# Shaping a minibinder against a DUF1818 protein

A lone tryptophan sits in a loop of this binding site, beside strands that mix nonpolar side chains with arginines and glutamates. The target is a DUF1818 domain-containing protein from Synechococcales, or possibly one domain of it. All structures and binding outcomes here are computed rather than measured.

Target sequence: MIKKEGPGWRIIFDSSRDNFSTLIGGETWAIELDKSEWKILVEVVMELCDQYKLVKEQLMGDEDITLELERRPWLAILNGDQYGWNLRLILSASGLFNRGAEVYWPRHVTNNVVNAMRSMWDSDYL

Starting minibinder, 94 residues: KDIEDLFTAEIEPSDGPNSFDYDSYNLLVTAEEDVDDDVSVIVIIRLEDGKEVKENLFLESPEEGEYNFPNVSYPYSGEIESIDIIIKPREIDN

Structure prediction before any mutation:
């Protein structure tokens, strides 16, 4: 079991679980994900963060951007400016359990979340 | 007819904290008829220490039947004062 956490965020991975191997959480919320949901989420978030970093270099003054990426079961929405970004995630009400969820990480949390996700991807905690 | 009148909801705690050291709940929502709109299902857990946990769940245009939300998790750090389940039309643009 690997636990990564800080103020306002947490990610826990446990490969010994038969189902729902990952928990993600914010300040006031937590949801459990299966392996496919977790792997696709990591891919989507890393890709969005890479896109933000490229566009961020061209932002002037108080300009902001909205970036979206949909890769089932996820819709991810990044809002950012030259100083930081927040992340809204929508898990589709599809698949075996027909569950939908909306979750959010604020600006001061998202860099820590992405760093944790990249580390877990590199270490094969998926 | 209000949309919440078309649904019933039941929540049962799982058998103690899971391996994540979080409490898990099974939430069962029953649609009494077909609903041609998306439906928000909000779970609010209030702890006796004043903390509040809020889960924003939803259903997409549910047909009459049962919908199970397994493993609704929250960090258990105290005694539960109340659990509220709110069913309302889903707001997409806010």
């Amino acid at each position: 079991m690997i636990k990564k956490e800080g103020p306002g965020w947490r990610i826990i991975f446990d490969s010994s679980r038969d189902n729902f191997s990952t928990l993600i959480g914010g300040e006031t919320w937590a949801i459990e994900l299966d392996k496919s949901e977790w792997k696709i989420l990591v891919e989507v978030v890393m890709e969005l963060c890479d896109q933000y970093k490229l566009v961020k270099e061209q932002l002037m003054g108080d300009e902001d951007i909205t970036l979206e990426l949909e890769r089932r079961p996820w819709l991810a929405i990044l809002n950012g400016d030259q100083y930081g970004w927040n992340l809204r995630l929508i898990l589709s009400a599809s698949g075996l359990f027909n569950r939908g969820a909306e979750v959010y990480w604020p600006r001061h949390v998202t860099n820590n979340v992405v760093n944790a996700m990249r580390s877990m991807w590199d270490s094969d905690y998926l | 007819k209000d949309i919440e009148d078309l649904f019933t909801a039941e929540i049962e705690p799982s058998d103690g904290p899971n391996s994540f050291d979080y409490d898990s709940y099974n939430l069962l929502v029953t649609a009494e008829e077909d609903v041609d709109d998306d439906v928000s299902v909000i779970v609010i857990i209030r702890l006796e220490d004043g903390k509040e946990v809020k889960e924003n769940l939803f259903l997409e245009s549910p047909e009459e039947g049962e919908y199970n939300f397994p493993n609704v998790s929250y960090p258990y750090s105290g005694e539960i004062e109340s659990i509220d389940i709110i069913i309302k039309p889903r707001e997409i643009d806010n």

The binder's fourth strand makes backbone hydrogen bonds with target Thr28, Gly100 and Glu102. A binder loop sets Phe20 and Tyr22 against the surface around target Leu23.

## Trial 1

Pro17Asp + Tyr22Thr + Asp93Ser is predicted to disfavor complex formation. Binder Tyr22 hydrogen-bonds to target Arg10 and lies against Arg10, Leu23 and Ala30, whereas the shorter threonine only grazes Arg10 and Leu23. Binder Asn18 also loses its hydrogen bond to target Glu32. The other edited positions make no lasting contact, so the missing ring is the likeliest cause. The starting design stays.

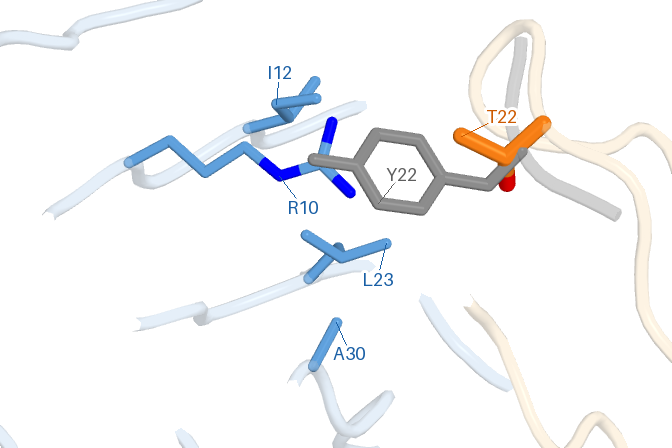
Tyr22Thr, with the old side chain gray, the new one orange, and target Arg10, Ile12, Leu23 and Ala30 blue. In every panel, a dashed line is a polar contact in that particular model; some don't hold up in repeat predictions, and the text doesn't count them.

## Trial 2

Predicted affinity for Ser19Ala + Glu55Thr + Pro70Ile declines steeply, and the edits are dropped. Beforehand, binder Ser19 hydrogen-bonds to target Arg17, Glu55 reaches target Trp29 and the Ala30 backbone, and Pro70 rests on target Phe20 and Phe97. The variant cannot be placed reliably. A lost hydroxyl, a shorter reach and a looser loop could each contribute.

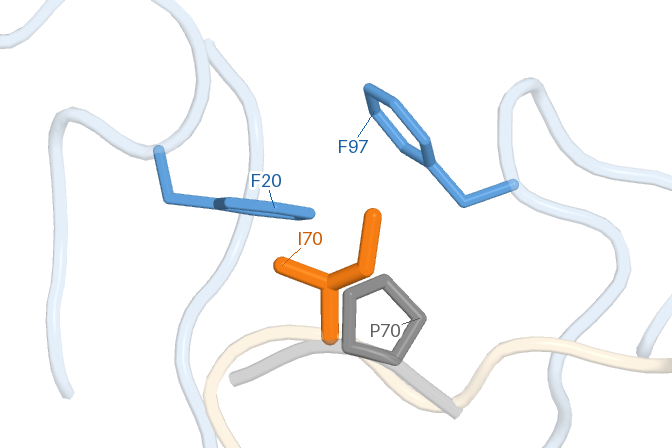
Pro70Ile beside target Phe20 and Phe97.

## Trial 3

Computed affinity following Leu57His + Glu60Phe + Asn68Trp turns out far lower. In the starting design, which is retained, binder Leu57 meets target Ala101, Glu60 meets target Ala93, and Asn68 brushes target Phe97. Polar histidine may suit the alanine poorly, or the larger rings may crowd the interface, but there is no dependable structure to tell.

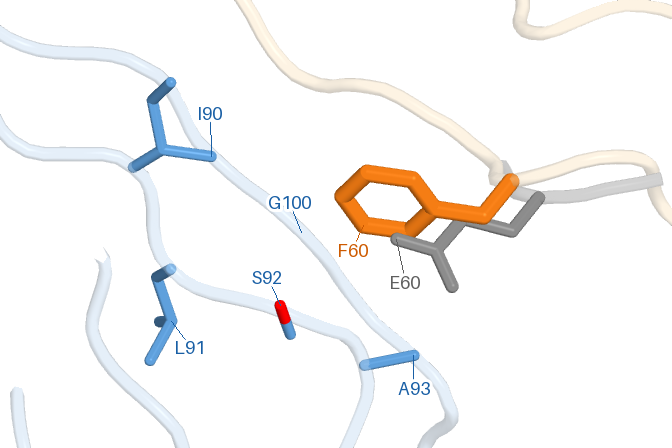
Glu60Phe near target Ile90, Ser92, Ala93 and Gly100.

## Trial 4

Ser19Arg + Tyr22Phe + Lys54Glu + Leu57Thr is a large predicted setback and is discarded. With the variant's placement uncertain, we can only reason from the old contacts. Binder Arg19 would bring a positive charge toward target Arg17, Phe22 lacks the hydroxyl for bonding to target Arg10, and Thr57 offers target Ala101 less nonpolar surface. Binder residue 54 bonds to target Thr28 through its backbone, which glutamate could in principle preserve.

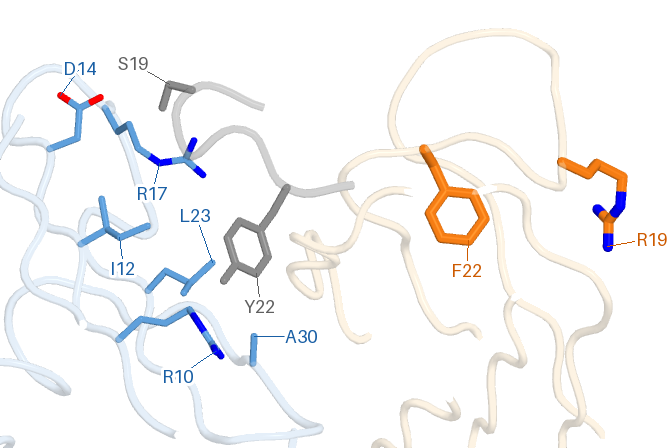
Tyr22Phe and Ser19Arg laid onto the earlier pose, near target Arg10, Asp14, Arg17 and Leu23.

## Trial 5

Following Pro17Asp + Asn68Tyr + Tyr74Val + Glu91Val, modelled binding is enhanced, giving a new best design so far. Binder Asp17 forms a salt bridge with target Arg17, which proline could not, and Tyr68 lays its ring against target Phe97, which asparagine only skimmed. Positions 74 and 91 stay out of steady contact.

Elsewhere, binder Asn71 replaces Asn18 in hydrogen-bonding to target Glu32, while binder Glu55 and Pro75 gain packing against target Ala30 and Arg10, respectively. Charge pairing and aromatic packing may both help, though neither is isolated.

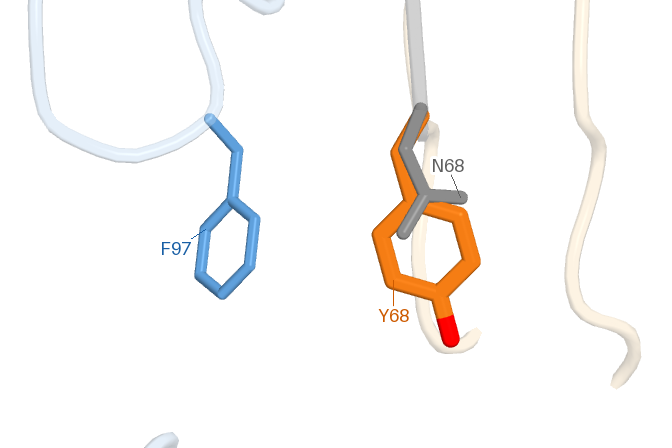
Asn68Tyr beside target Phe97.

## Trial 6

Ser24Val + Arg90Tyr + Asp93Ser is expected to favor complex formation, and all three edits carry forward. Binder Tyr90 trades a salt bridge with target Glu102 for a hydrogen bond. Binder Asp93 only grazed target Arg88, but Ser93 bonds through its backbone to Arg88 and Glu102, and through its hydroxyl to Glu102. Removing a negative charge plausibly lets the binder's tail approach this glutamate. Binder Val24 just reaches target Glu32, while binder Phe20 and Glu60 lose packing against target Ser21 and Ala93.

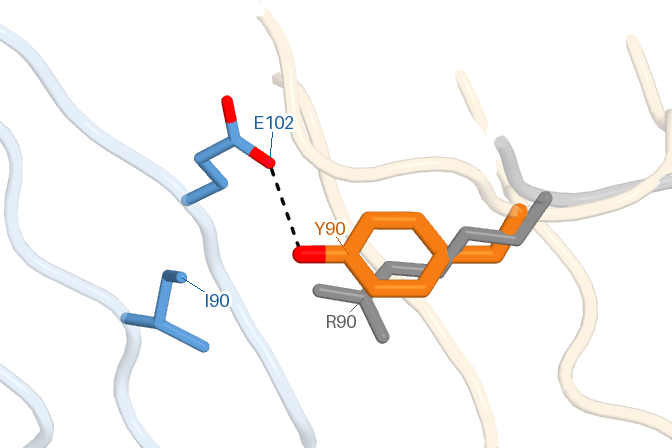
Arg90Tyr with target Ile90 and Glu102.

## Trial 7

Predicted affinity for Asp15Glu + Glu32Lys + Asp37Glu shows little departure from the best design so far, which stays. These binder loop positions have no stable target contact before or after, which may be why even a charge reversal is tolerated.

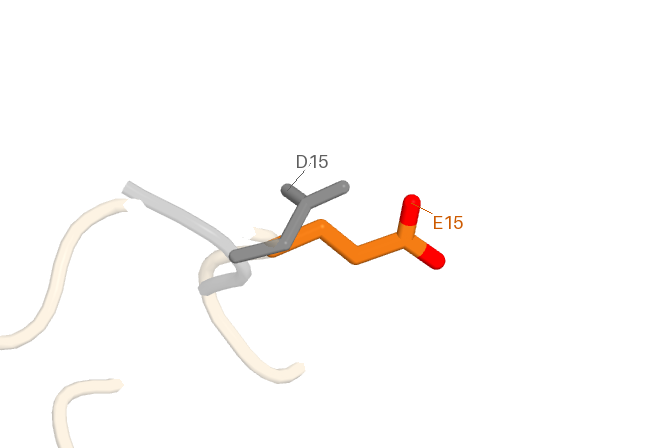
Asp15Glu, with no target residue close enough to draw.

## Trial 8

Modelled affinity following Ser19Asp + Glu55Met + Tyr68Ser + Ser93Asp turns out lower, so the set is dropped. Binder Asp19 turns a hydrogen bond with target Arg17 into a salt bridge. Met55 adds packing against target Ile31 but cannot keep the bond to the Ala30 backbone. Ser68 only brushes target Phe97 and Asn98, and Asp93 lets go of target Arg88 and Glu102. The losses apparently outweigh the gains.

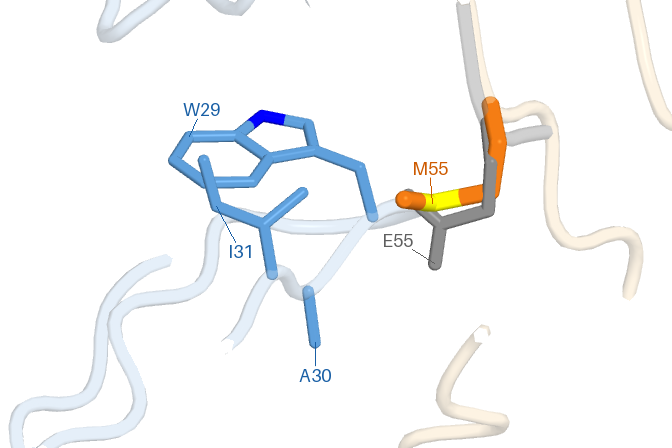
Glu55Met beside target Trp29, Ala30 and Ile31.

## Trial 9

Asp15Glu + Ala31Ser + Ser40Ala is a predicted improvement and becomes the best design so far. These binder positions lie in a loop, the second strand and the third strand, and none engages the target steadily before or after. The contacts do not explain the gain.

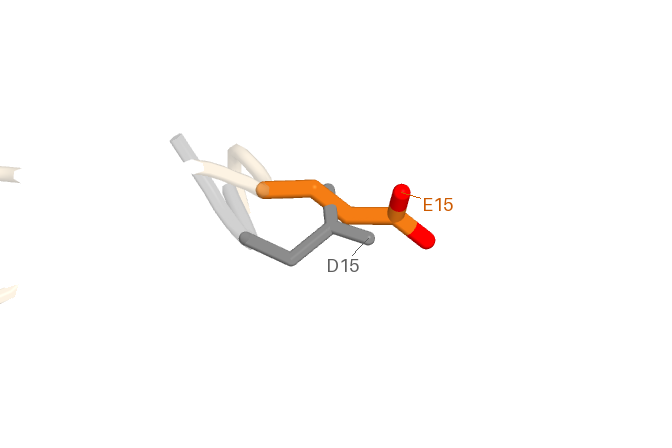
Asp15Glu, with no target residue within drawing distance.

## Trial 10

Following Glu52Arg + Asn56Asp + Ser73Glu + Tyr90Ile, computed binding is sharply reduced, and the edits are rejected. Beforehand, binder Asn56 and Tyr90 both hydrogen-bond to target Glu102, the former through its backbone. Binder Glu52 grazes target Thr28, and Ser73 grazes target Leu23, Ala30 and Glu32. No trustworthy arrangement emerges afterward. The new acids may repel target Glu102 and Glu32, and isoleucine's side chain cannot hydrogen-bond.

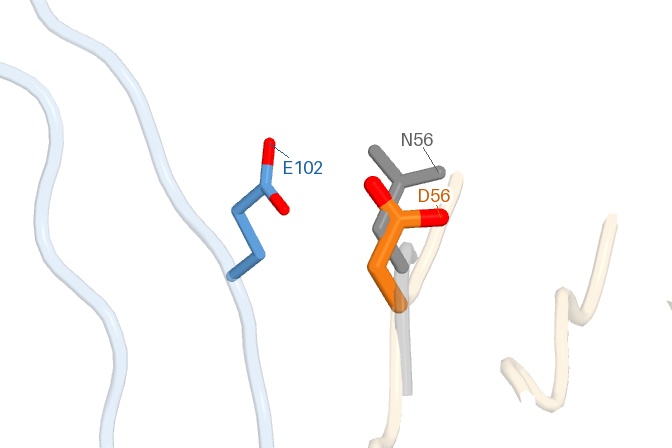
Asn56Asp laid onto the earlier pose, beside target Glu102.

## Trial 11

Lys54Ile + Glu60Ser + Ile92Asp is predicted to disfavor complex formation and is not kept. Binder Ile54 preserves the backbone bond to target Thr28, and Ser60 gives up only faint contact with target Ser92 and Ala93. Asp92, however, loses the packing against target Ile90, and neighboring binder Ser93 loses its backbone bond to target Glu102. A charge probably suits that nonpolar patch poorly.

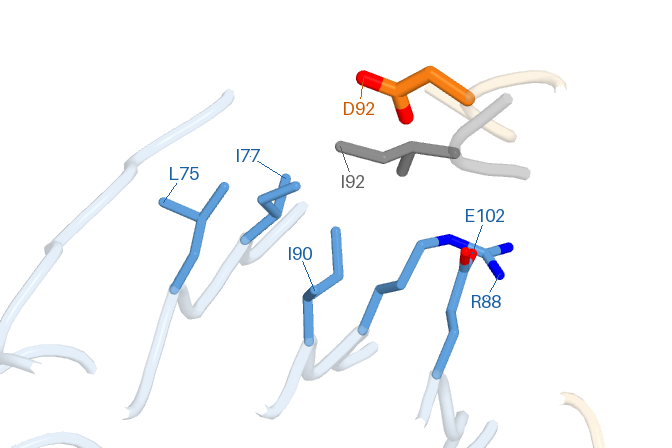
Ile92Asp with target Leu75, Ile77, Arg88, Ile90 and Glu102.

## Trial 12

Expected affinity for Pro13Lys + Val41Ile + Leu47Phe stays about level with the best design so far, which stands. These binder strand positions never hold a target contact. Shifts elsewhere may cancel: binder Ser73 gains a hydrogen bond to target Glu32, for example, while binder Tyr76 loses one to the backbone of target Glu27.

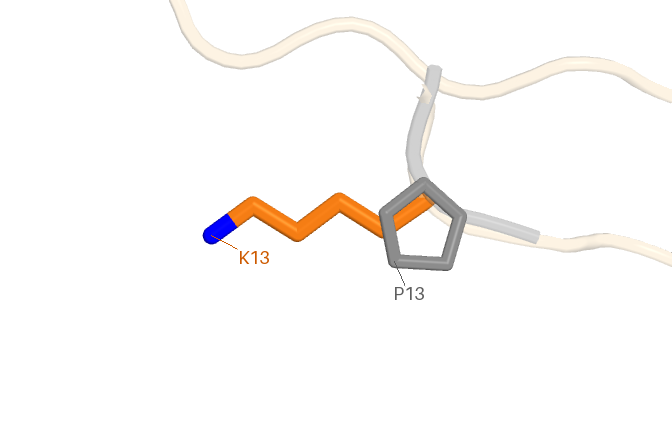
Pro13Lys, with no target residue near enough to show.

## Trial 13

Computed affinity following Asp17Gln + Phe20Met + Phe58Arg + Phe69Gly turns out much lower, and the set is discarded. Binder Asp17 by now only skims target Arg17, but the rings are well engaged. Binder Phe20 nestles among target Ile12, Arg17, Thr22, Leu23 and Glu32, Phe58 covers target Ile90, Gly100 and Ala101, and Phe69 leans on target Arg99. Losing so much aromatic packing probably explains why the variant has no convincing placement, though no single ring can be blamed.

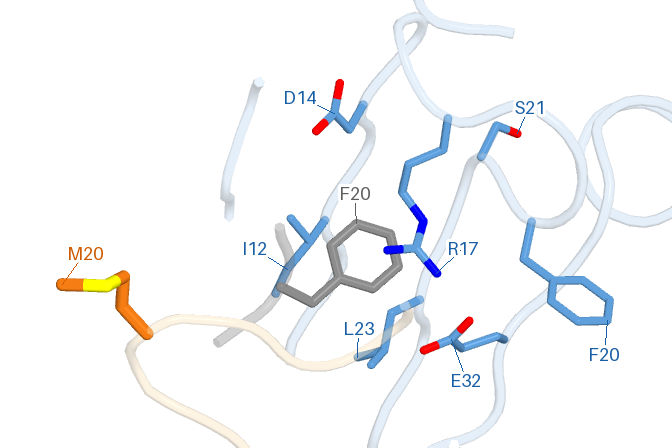
Phe20Met laid onto the earlier pose, near target Ile12, Arg17, Leu23 and Glu32.

## Trial 14

Glu32Lys + Ile45Val + Glu55Gln is predicted to be roughly neutral and is not adopted. Like glutamate, binder Gln55 lies against target Trp29 and bonds to the Ala30 backbone, although its packing on Ala30 lapses. Length and hydrogen bonding may matter more here than charge. The other edited positions remain off the interface, and binder Ser73 gains a hydrogen bond to target Glu32.

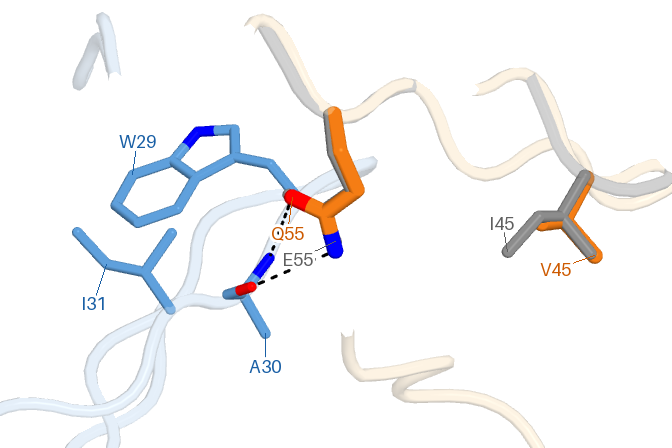
Glu55Gln and Ile45Val, with target Trp29, Ala30 and Ile31.

## Trial 15

Following Phe20Asp + Glu52Thr + Glu55Met, modelled binding is greatly reduced, so the edits are dropped. Binder Asp20 keeps none of the ring's contacts, plausibly because a small acid fits poorly beside target Ile12, Leu23 and Glu32. Met55 leaves target Trp29 and merely brushes Ala30, while residue 52 still grazes target Thr28. The disturbance spreads: binder Ser19 loses its bond to target Arg17 and Tyr22 its packing against target Arg10, although binder Asp21 gains a salt bridge with target Lys3.

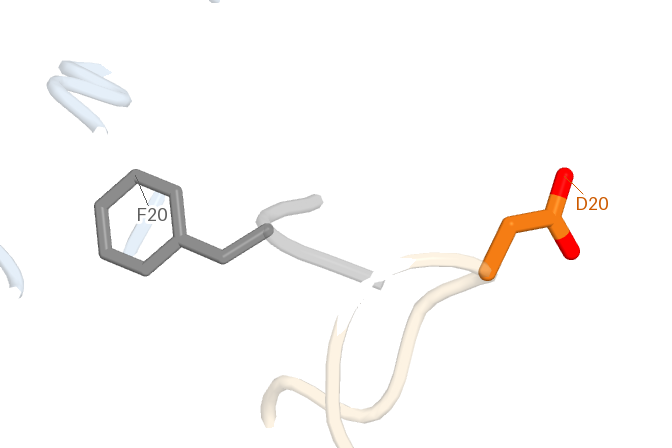
Phe20Asp, with the old binder laid onto the new pose and no target residue close enough to draw.

## Trial 16

Asp17Pro + Glu55Gln + Tyr90Arg is expected to disfavor complex formation and is set aside. Binder Pro17 loses a faint contact with target Arg17, and Gln55 behaves as in trial 14. Arg90 restores the salt bridge with target Glu102, yet binder Ile92 leaves target Ile90, and Ser93 loses its packing against target Arg88 and its backbone bond to Glu102. The loosened tail may cost more than is gained, even with new packing by binder Ser19 and Phe58.

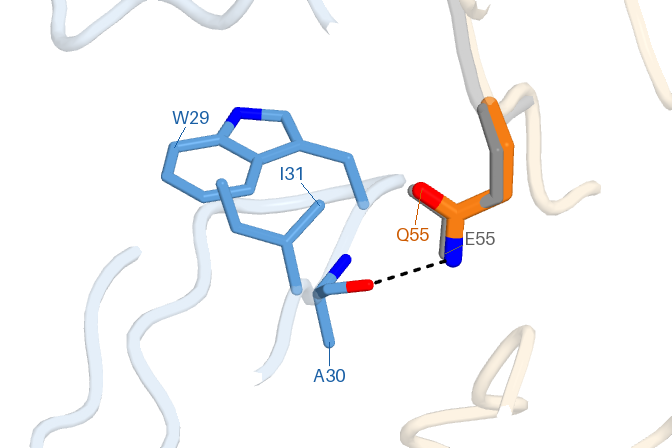
Glu55Gln beside target Trp29, Ala30 and Ile31.

## What this target wants

The best design overall comes from trial 9 and also carries the edits of trials 5 and 6. It is predicted to bind far better than the start, with a confidently modelled interface.

Final sequence: KDIEDLFTAEIEPSEGDNSFDYDVYNLLVTSEEDVDDDVAVIVIIRLEDGKEVKENLFLESPEEGEYYFPNVSVPYSGEIESIDIIIKPYVISN

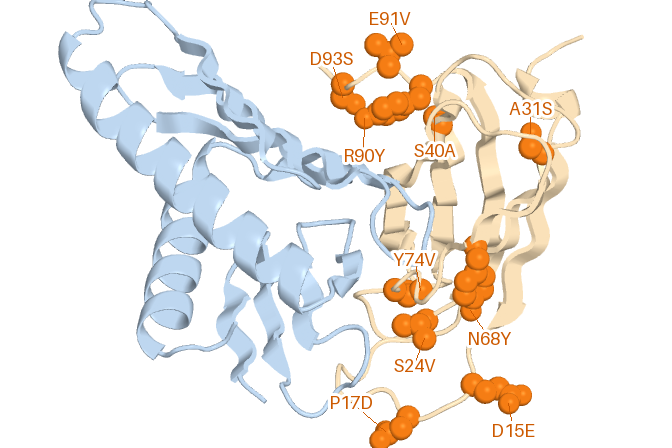
The final complex, with the target pale blue, the binder pale orange, and side chains that differ from the start as orange spheres.

Because the edits came in groups, preferences at single positions remain inferences. The predictions favor a binder strand at positions 54 to 58 that pairs with the target's backbone, with glutamate or glutamine at 55 beside target Trp29, leucine at 57 and phenylalanine at 58. They favor aromatic rings at binder 20 and 22 around target Leu23, and at 68 and 69 against target Phe97 and Arg99, supported by binder Ser19 and Pro70. In the binder's tail, they favor uncharged hydrogen-bonding residues at 90 and 93 for target Glu102, and a nonpolar residue at 92 for target Ile90.

The predictions argue against replacing the interface rings with small or charged side chains, and against acids at binder 20, 92 or 93, and possibly 56 or 73. A new salt bridge appears to be a poor trade when it comes with lost packing and hydrogen bonds.